# Substitutions in a minibinder against a DUF695 domain-containing protein

The target is a DUF695 domain-containing protein from Candidatus Lokiarchaeota archaeon.

Target sequence: MDKHILDYFNGKLYHKETIKNWQLPPFLEEQLGLDEYEYFFFTTSTEKEKHGNNHIHISLFPIKYDLVYLLEVETSTILPKLLHESLNLIKQAGKDIITSTGFCSSENLCYFGIFFSSKNVEQFDNLLDQIKKLENVHDALVFQYSCEGCKQI

Starting binder sequence: NDNSKLKVKEAELIPISQGRAILFITVESDIDDEELSDSEILRIRSGLSGYKVKEIEQLYKREYLYFLQIMFDSDIDDDDIDDFVEDFNKNN

In silico complex, binder last:
């Protein structure tokens, strides 16, 4: 049992031409900004409160680059200040924040994830060291999403 | 629920870029449900009606405390959030 956010929160990165091939209604293509952005990060999650297990929340996030990373932070509890500090560290590293999510698997074992985009492939060792020094953080790691449909034609 | 007592306990605003921000709040409710109801979320959204709220997501619940993420597609600053918290807690 290794990647808790990846088991819960699905994400895929697409080039705009792949999204165009979905043939969405024109009003949705306009709202997404399909002519303005090259890449889109597609996410799905299950919303249990309102509709049980048959309700899926789908989001598309326009992004500039073909790289998306997930910073996953293992913590004893999820606090607004911890999320604030973590997001600020990512912003200070010059990265584009996409969204965040979180859950707790038990009373004292929680995970939150921050999705961000980067212009270049990186290792993030310094960012991870900074995150691990934050109060209540037990561990942190970075996962890279590959871009499906981003290969050159 | 319309009758539940809600109180914002903590709020942390992160500007992402011009016209975009994320707000994290902790909301206390006197009703012990797994998630905030649609009406409770609407009360929070109504307190932010002057801004473009893209999304409100509940991240976690512990006892009567609900941790929410709110994404904005408008300019918003710490003074705006302080006003929201004060007005919301006064009226809810």
């Amino acid at each position: 049992m290794d990647k808790h956010i990846l088991d819960y929160f699905n994400g895929k990165l697409y080039h705009k031409e792949t999204i165009k091939n979905w043939q969405l209604p024109p009003f949705l293509e306009e709202q997404l900004g399909l002519d303005e952005y090259e890449y889109f990060f597609f996410t799905t999650s299950t919303e249990k409160e309102k509709h049980g297990n048959n309700h899926i929340h789908i989001s598309l996030f326009p992004i500039k680059y073909d790289l998306v990373y997930l910073l996953e932070v293992e913590t004893s509890t999820i606090l607004p200040k911890l999320l604030h500090e973590s997001l600020n560290l990512i912003k200070q590293a010059g990265k584009d924040i996409i969204t965040s999510t979180g859950f707790c698997s038990s009373e004292n074992l929680c995970y939150f994830g921050i999705f961000f985009s980067s212009k270049n492939v990186e290792q993030f060792d310094n960012l991870l060291d900074q995150i691990k020094k934050l109060e209540n953080v037990h561990d942190a790691l970075v996962f890279q999403y590959s871009c499906e449909g981003c290969k050159q034609i | 629920n319309d009758n539940s007592k809600l109180k914002v306990k903590e709020a942390e605003l992160i500007p992402i870029s011009q016209g975009r921000a994320i707000l994290f709040i902790t909301v206390e409710s006197d009703i012990d449900d797994e998630e905030l109801s649609d009406s409770e979320i609407l009360r929070i959204r109504s307190g932010l009606s002057g801004y473009k709220v893209k999304e409100i997501e509940q991240l976690y619940k512990r006892e009567y405390l609900y941790f929410l993420q709110i994404m904005f597609d408008s300019d918003i600053d710490d003074d705006d959030i302080d006003d929201f918290v004060e007005d919301f807690n006064k009226n809810n």

Nothing here was measured; the structures and outcomes alike are computed predictions.

## Phe24Tyr and Leu59Gly

Honestly, the Phe24Tyr/Leu59Gly variant looks like a step backward in the prediction. In the parent sequence, Phe24 on binder strand 2 lies against target Pro80, Leu83 and Leu87, while Leu59 on strand 3 meets target Thr101. The variant cannot be placed reliably. A hydroxyl in a greasy patch could be costly, as could a flexible glycine in a strand, but the pair does not separate them.

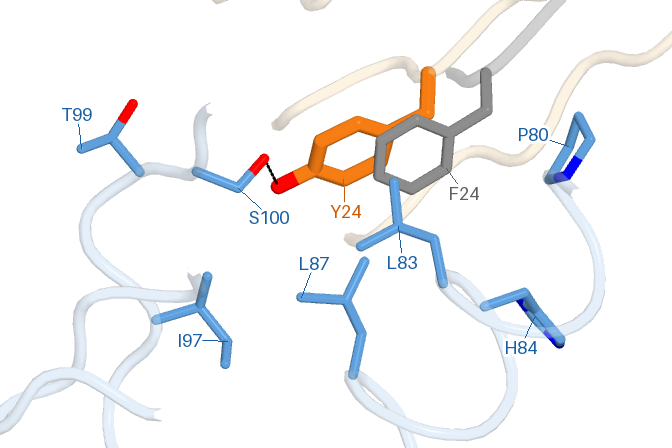
Phe24Tyr, with the old side chain gray, the new one orange, and target residues including Pro80, Leu83 and Leu87 blue. Here and below, any dashes link polar atoms that lie close in one sampled model; the discussion ignores those that don't recur across predictions.

## Phe24His and Phe67Tyr

With Phe24His and Phe67Tyr, binding to the target drops, per the model. Both parent rings touch target Pro80, Phe67 reaching it from strand 4, and the variant has no dependable docking. Both substitutions add polarity around a nonpolar ring, which may be the trouble, though neither is tested alone.

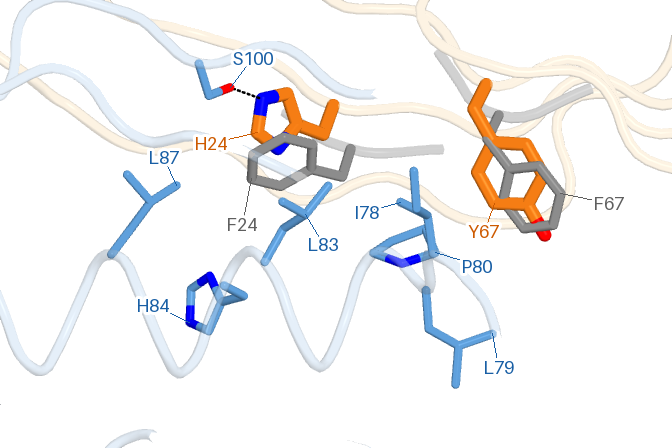
Phe24His and Phe67Tyr near target Ile78, Leu79, Pro80 and Leu83.

## Thr26Phe and Asp38Glu

After Thr26Phe and Asp38Glu, the predicted affinity is about the same. Binder Thr26 only grazes target Pro80, whereas phenylalanine rests on it; meanwhile, binder Glu12 loses its packing against target Lys81. Position 38, in a binder helix, makes no lasting contact with either side chain. The new packing brings no net benefit, and the parent sequence stays.

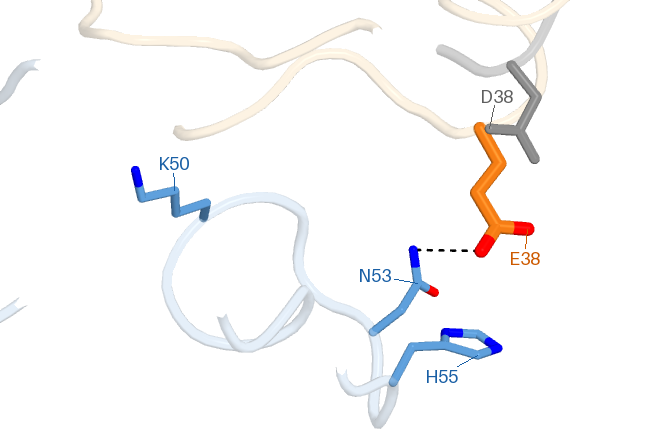
Asp38Glu with target Lys50, Asn53 and His55.

## Glu12Pro

The Glu12Pro variant is expected to bind the target less well. Glu12, on binder strand 1, lies along target Pro80 and Lys81 and hydrogen-bonds to His84, all on one helix. With proline, the binding mode becomes uncertain. Proline lacks both glutamate's reach and a backbone NH, so it may give up those contacts and distort the strand too.

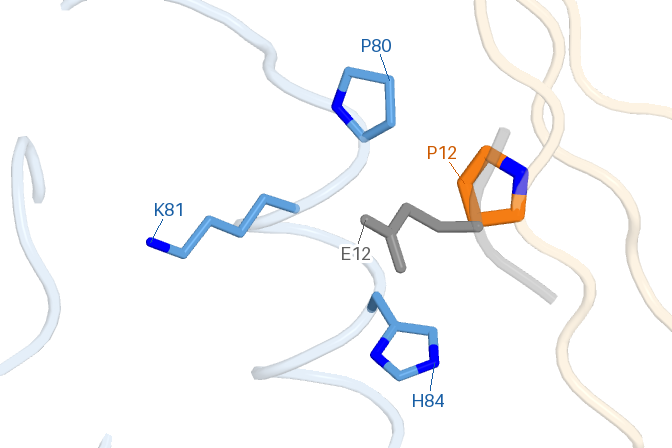
Glu12Pro beside target Pro80, Lys81 and His84.

## Glu12Met and Gln69Arg

The Glu12Met/Gln69Arg variant looks like a setback in the model, which finds no convincing arrangement for it. Methionine cannot reproduce Glu12's hydrogen bond to target His84. Gln69, on binder strand 4, sits against target Ser100 and hydrogen-bonds to its backbone and side chain, a fit that the longer, charged arginine may spoil. Either substitution could be responsible.

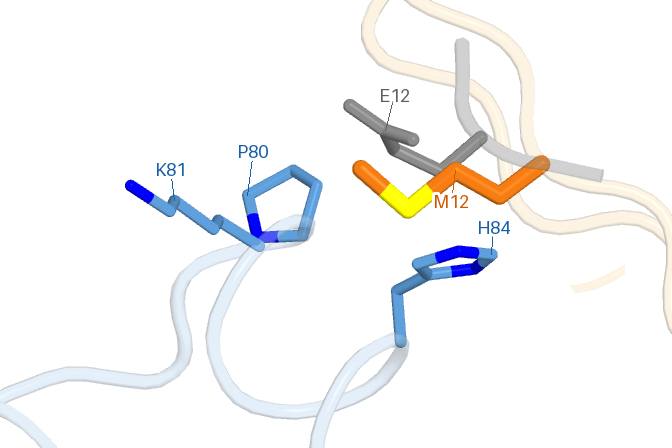
Glu12Met beside target Pro80, Lys81 and His84.

## Ile22Val

With Ile22Val, modelled binding falls. Ile22, on binder strand 2, just brushes target Leu87 and Ile97, yet removing a single carbon leaves the complex poorly defined. Such light contacts hardly explain the result; isoleucine may also support the neighbouring binder side chains.

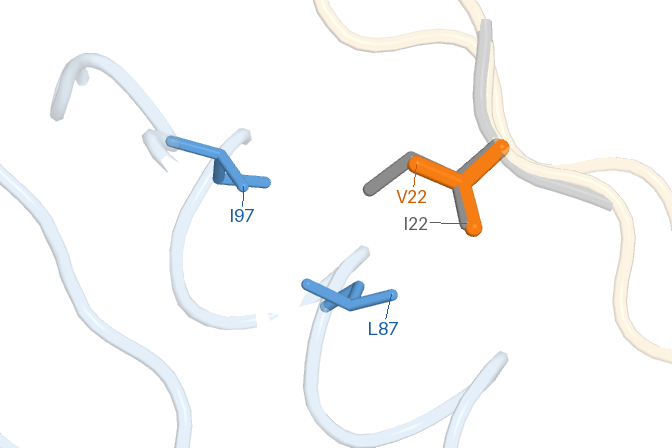
Ile22Val, with the variant laid onto the earlier design's pose, near target Leu87 and Ile97.

## Gln69Val

After Gln69Val, the computed affinity is lower, and the binder's placement is unreliable. Valine suits a strand, but its side chain cannot make glutamine's hydrogen bonds to target Ser100. Since this substitution stands alone, it suggests that those polar contacts help position the binder.

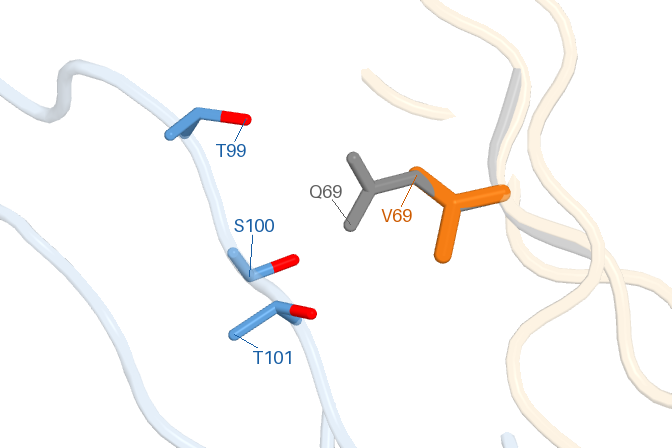
Gln69Val, with the variant superposed on the earlier design's pose, near target Thr99, Ser100 and Thr101.

## Arg62Asn

The Arg62Asn variant probably binds worse, going by the prediction. Arg62, on binder strand 3, makes only glancing contact with target Ser76, Thr77 and Glu107, and the variant yields no trustworthy complex. Asparagine may be too short to reach these loops, and it lacks a positive charge to complement the glutamate.

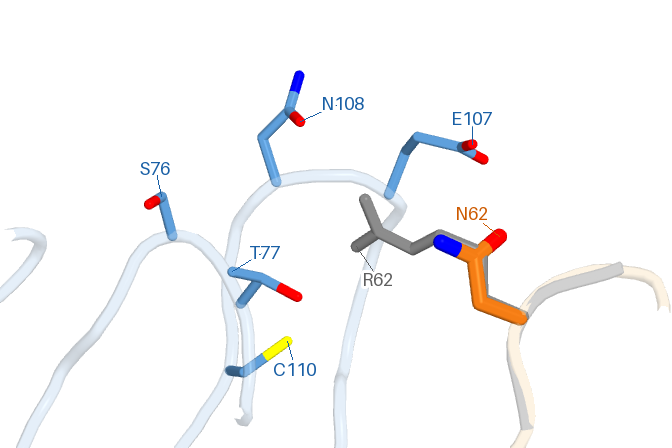
Arg62Asn, with the variant laid onto the earlier design's pose, near target Ser76, Thr77 and Glu107.

## Leu36Glu

Honestly, Leu36Glu looks like an improvement in the model. Neither residue at this binder loop position holds a contact with the target, and binder Glu12 even loses its hydrogen bond to target His84, so the contacts do not explain the gain. Perhaps the loop is better suited by a charged residue than a greasy one. This variant becomes the parent sequence.

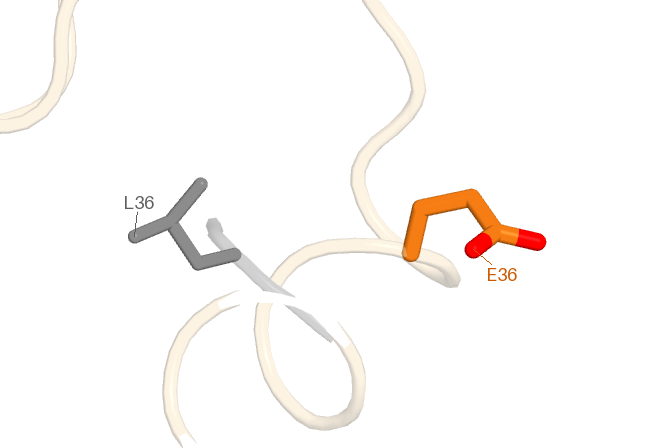
Leu36Glu, with the old binder laid onto the new pose and no target residue close enough to draw.

## Tyr60Asp

With Tyr60Asp, binding to the target rises, per the model. Both side chains touch target Cys104 from binder strand 3, but their surroundings shift. Binder Leu59 picks up target Ile78 and Gly102, binder Phe24 reaches target Phe112, and binder Phe67 lets go of target Ile78 and Leu79. The smaller residue may allow the sheet to settle more favorably. Asp60 joins Glu36 in the parent sequence.

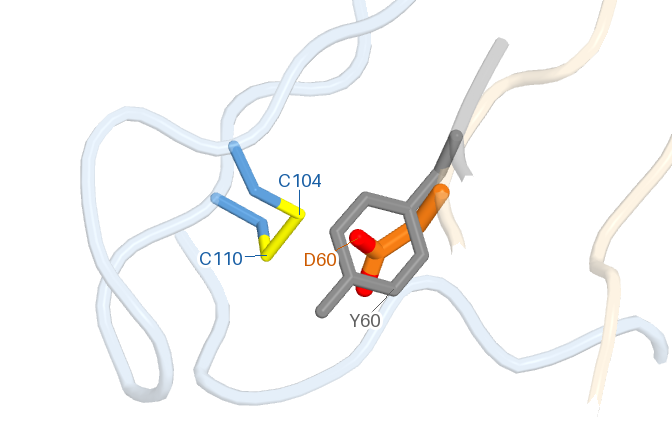
Tyr60Asp with target Cys104 and Cys110.

## Glu10Lys

After Glu10Lys, the predicted affinity is far lower, with no well-defined binding mode. Glu10, on binder strand 1, only skims target Pro80, too little to account for so large a loss. Reversing the charge might upset electrostatics within the binder or across the interface.

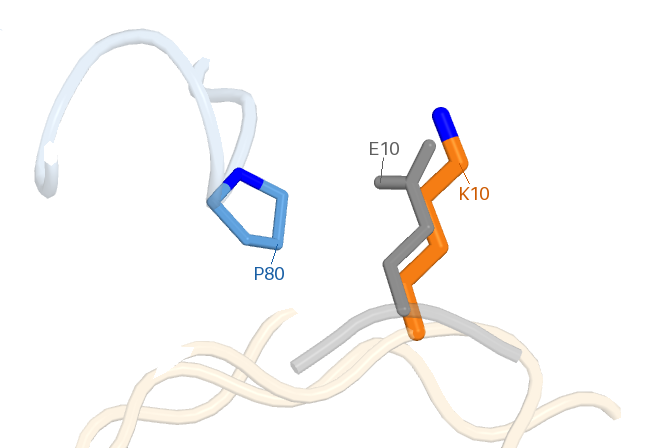
Glu10Lys near target Pro80.

## Arg62Ile

The Arg62Ile variant is expected to bind far worse. In the current parent sequence, Arg62 hydrogen-bonds to target Thr77 and to the backbones of Ser76 and Glu107, and leans on Glu107. Isoleucine merely touches Thr77. Elsewhere, binder Leu13, Ile14 and Phe24 lose contacts, while Asp60 and Phe67 gain some. Together with Arg62Asn, this suggests that bridging these target loops takes a long hydrogen-bond donor.

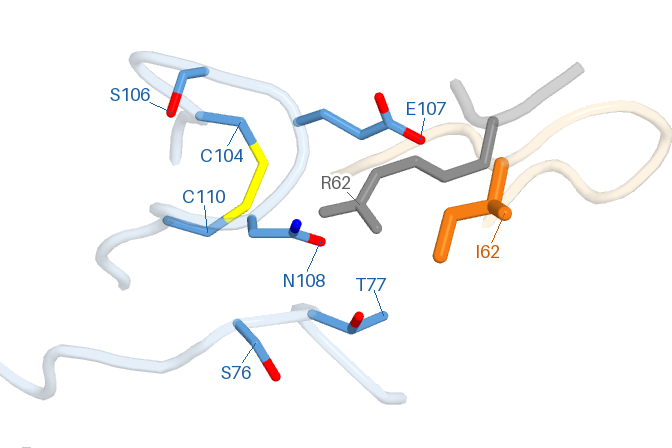
Arg62Ile among target residues including Ser76, Thr77 and Glu107.

## Arg20Thr

Arg20Thr looks like a step backward in the prediction. From binder strand 2, arginine hydrogen-bonds to the backbone of target Ile97 and Ile98. Threonine makes no persistent contact, and binder Phe24 also loses target Phe112. The likely problem is reach: threonine can donate a hydrogen bond, but only close to its own backbone.

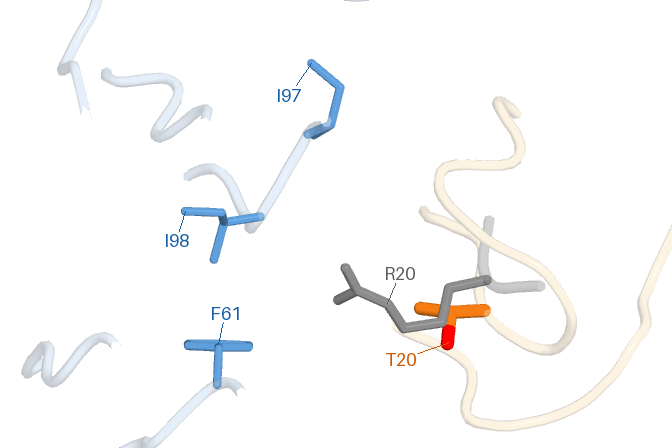
Arg20Thr with target Phe61, Ile97 and Ile98.

## Phe24Tyr

With Phe24Tyr on its own, modelled binding drops. The ring keeps target Pro80, Leu83 and Leu87 and gains a hydrogen bond to Ser100, but loses Phe112. Binder Arg20 also loses its bond to target Ile97, and target Thr77 loses a hydrogen bond from binder Arg62 and packing from binder Phe67. Accommodating the hydroxyl seems to cost more than its bond repays, consistent with both earlier variants that add polarity here.

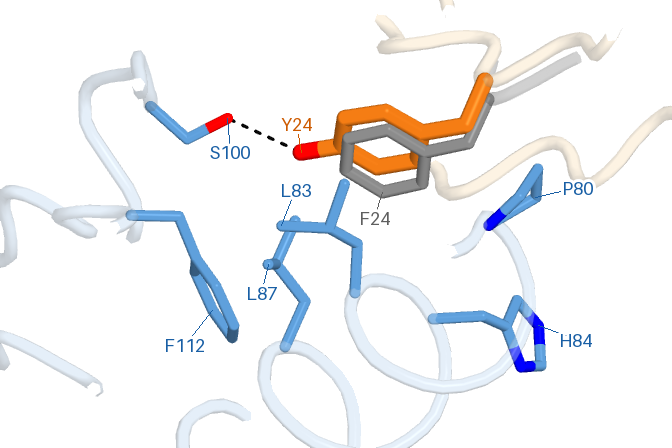
Phe24Tyr with target Pro80, Leu83, Leu87, Ser100 and Phe112.

## Glu12Thr

After Glu12Thr, the computed affinity is much lower. Glutamate spans target Pro80, Lys81 and His84, whereas threonine touches only His84. Binder Leu13 also loses its backbone hydrogen bond to that histidine, Ile14 its contact with target Asn88, and Arg20 its bond to target Ile97. A short, branched side chain apparently cannot cover this stretch of helix.

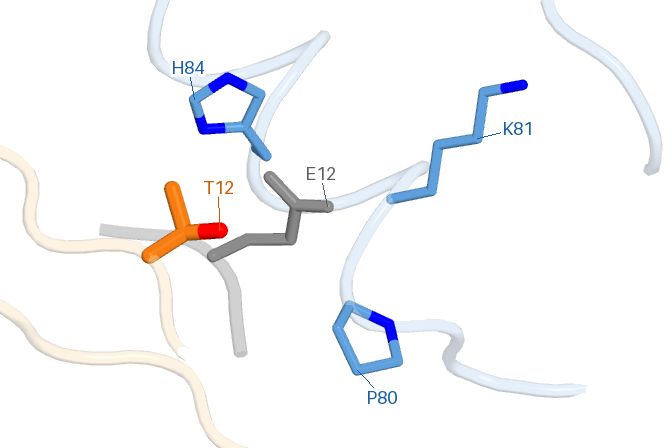
Glu12Thr beside target Pro80, Lys81 and His84.

## Glu12Tyr and Ala21Ser

The Glu12Tyr/Ala21Ser variant is predicted to bind the target better. Tyrosine covers target Pro80, Lys81 and His84 as glutamate does, while binder position 21 has no stable target contact before or after. Strand 3 engages further: binder Glu57 and Asp60 bond to the backbones of target Gly102 and Ile78, respectively, and binder Leu59 trades target Gly102 for Leu83. Binder Arg20 loses its bond to target Ile97, and Phe24 its contact with target Phe112.

A broad ring against the helix is a plausible source of the gain, but Ser21 could contribute indirectly. Both substitutions pass into the parent sequence.

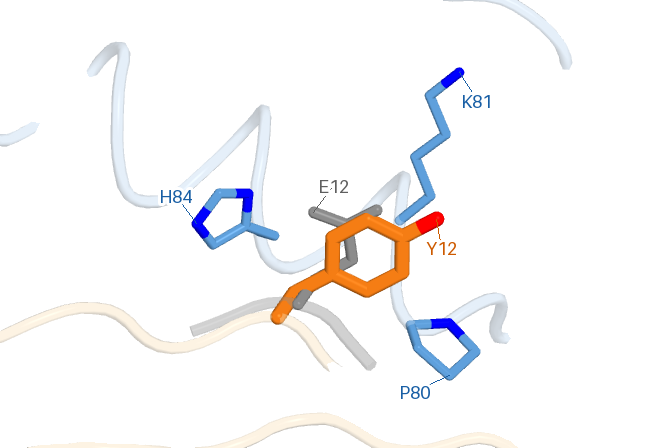
Glu12Tyr beside target Pro80, Lys81 and His84.

## Tyr12Glu and Asp60Tyr

Frankly, Tyr12Glu with Asp60Tyr looks like a large step backward in the model. Glu12 touches the same helix residues as tyrosine, and Tyr60 keeps the bond to the target Ile78 backbone while adding packing against Ile78 and Cys104. Binder Glu10, Thr26 and Leu59 gain contacts too. However, binder Arg20 and Glu57 lose their bonds to the backbones of target Ile98 and Gly102, and Phe24 leaves target His84. Those losses may outweigh the extra packing, though the two reversions cannot be weighed separately.

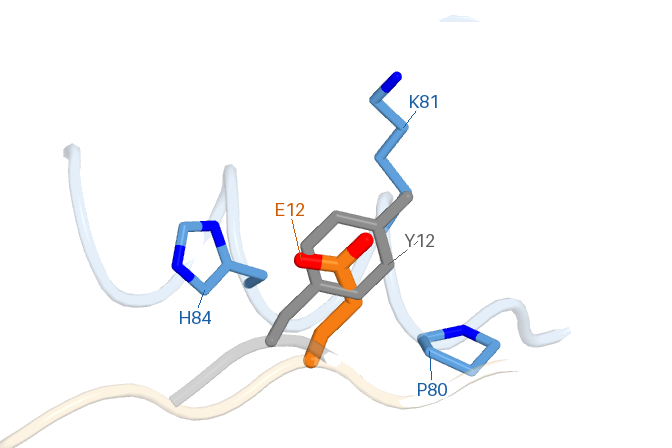
Tyr12Glu beside target Pro80, Lys81 and His84.

## The best design: Glu12Tyr, Ala21Ser, Leu36Glu and Tyr60Asp

This design fares far better than the start in the predictions, and its interface is modelled with confidence.

Final binder sequence: NDNSKLKVKEAYLIPISQGRSILFITVESDIDDEEESDSEILRIRSGLSGYKVKEIEQLDKREYLYFLQIMFDSDIDDDDIDDFVEDFNKNN

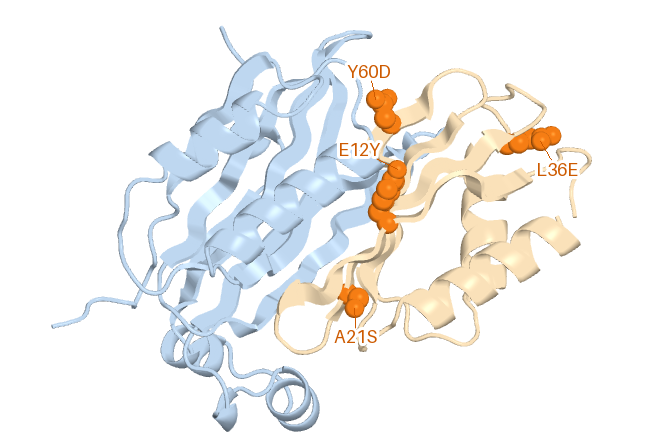
The final complex, with the target pale blue, the binder pale orange, and the side chains changed by Glu12Tyr, Ala21Ser, Leu36Glu and Tyr60Asp as orange spheres.

## What this target wants from a binder

The predictions favor a sheet that lays largely nonpolar side chains against the target helix around Pro80, Leu83, His84 and Leu87. Binder Tyr12, Ile14, Phe24, Leu59 and Phe67 supply that surface. Position 24 does best as phenylalanine, and position 12 appears to need enough reach to span target Pro80 to His84, with tyrosine in the best design.

Around this patch they favor hydrogen bonds, many to target backbone: binder Arg20 to target Ile98, Gln69 to Ser100, Glu57 to Gly102, Asp60 to Ile78, and Arg62 to Ser76 and Glu107. Long donors suit positions 20, 62 and 69, and aspartate is preferred over tyrosine at 60. Binder Glu10, Ile22 and Glu36 are also favored, despite little or no direct contact.

The predictions argue against added polarity at 24, proline or threonine at 12, lysine at 10, and shorter side chains at 20, 22, 62 or 69. An extra contact is not enough to recommend a substitution, since the hydrogen bonds elsewhere in the interface may suffer for it.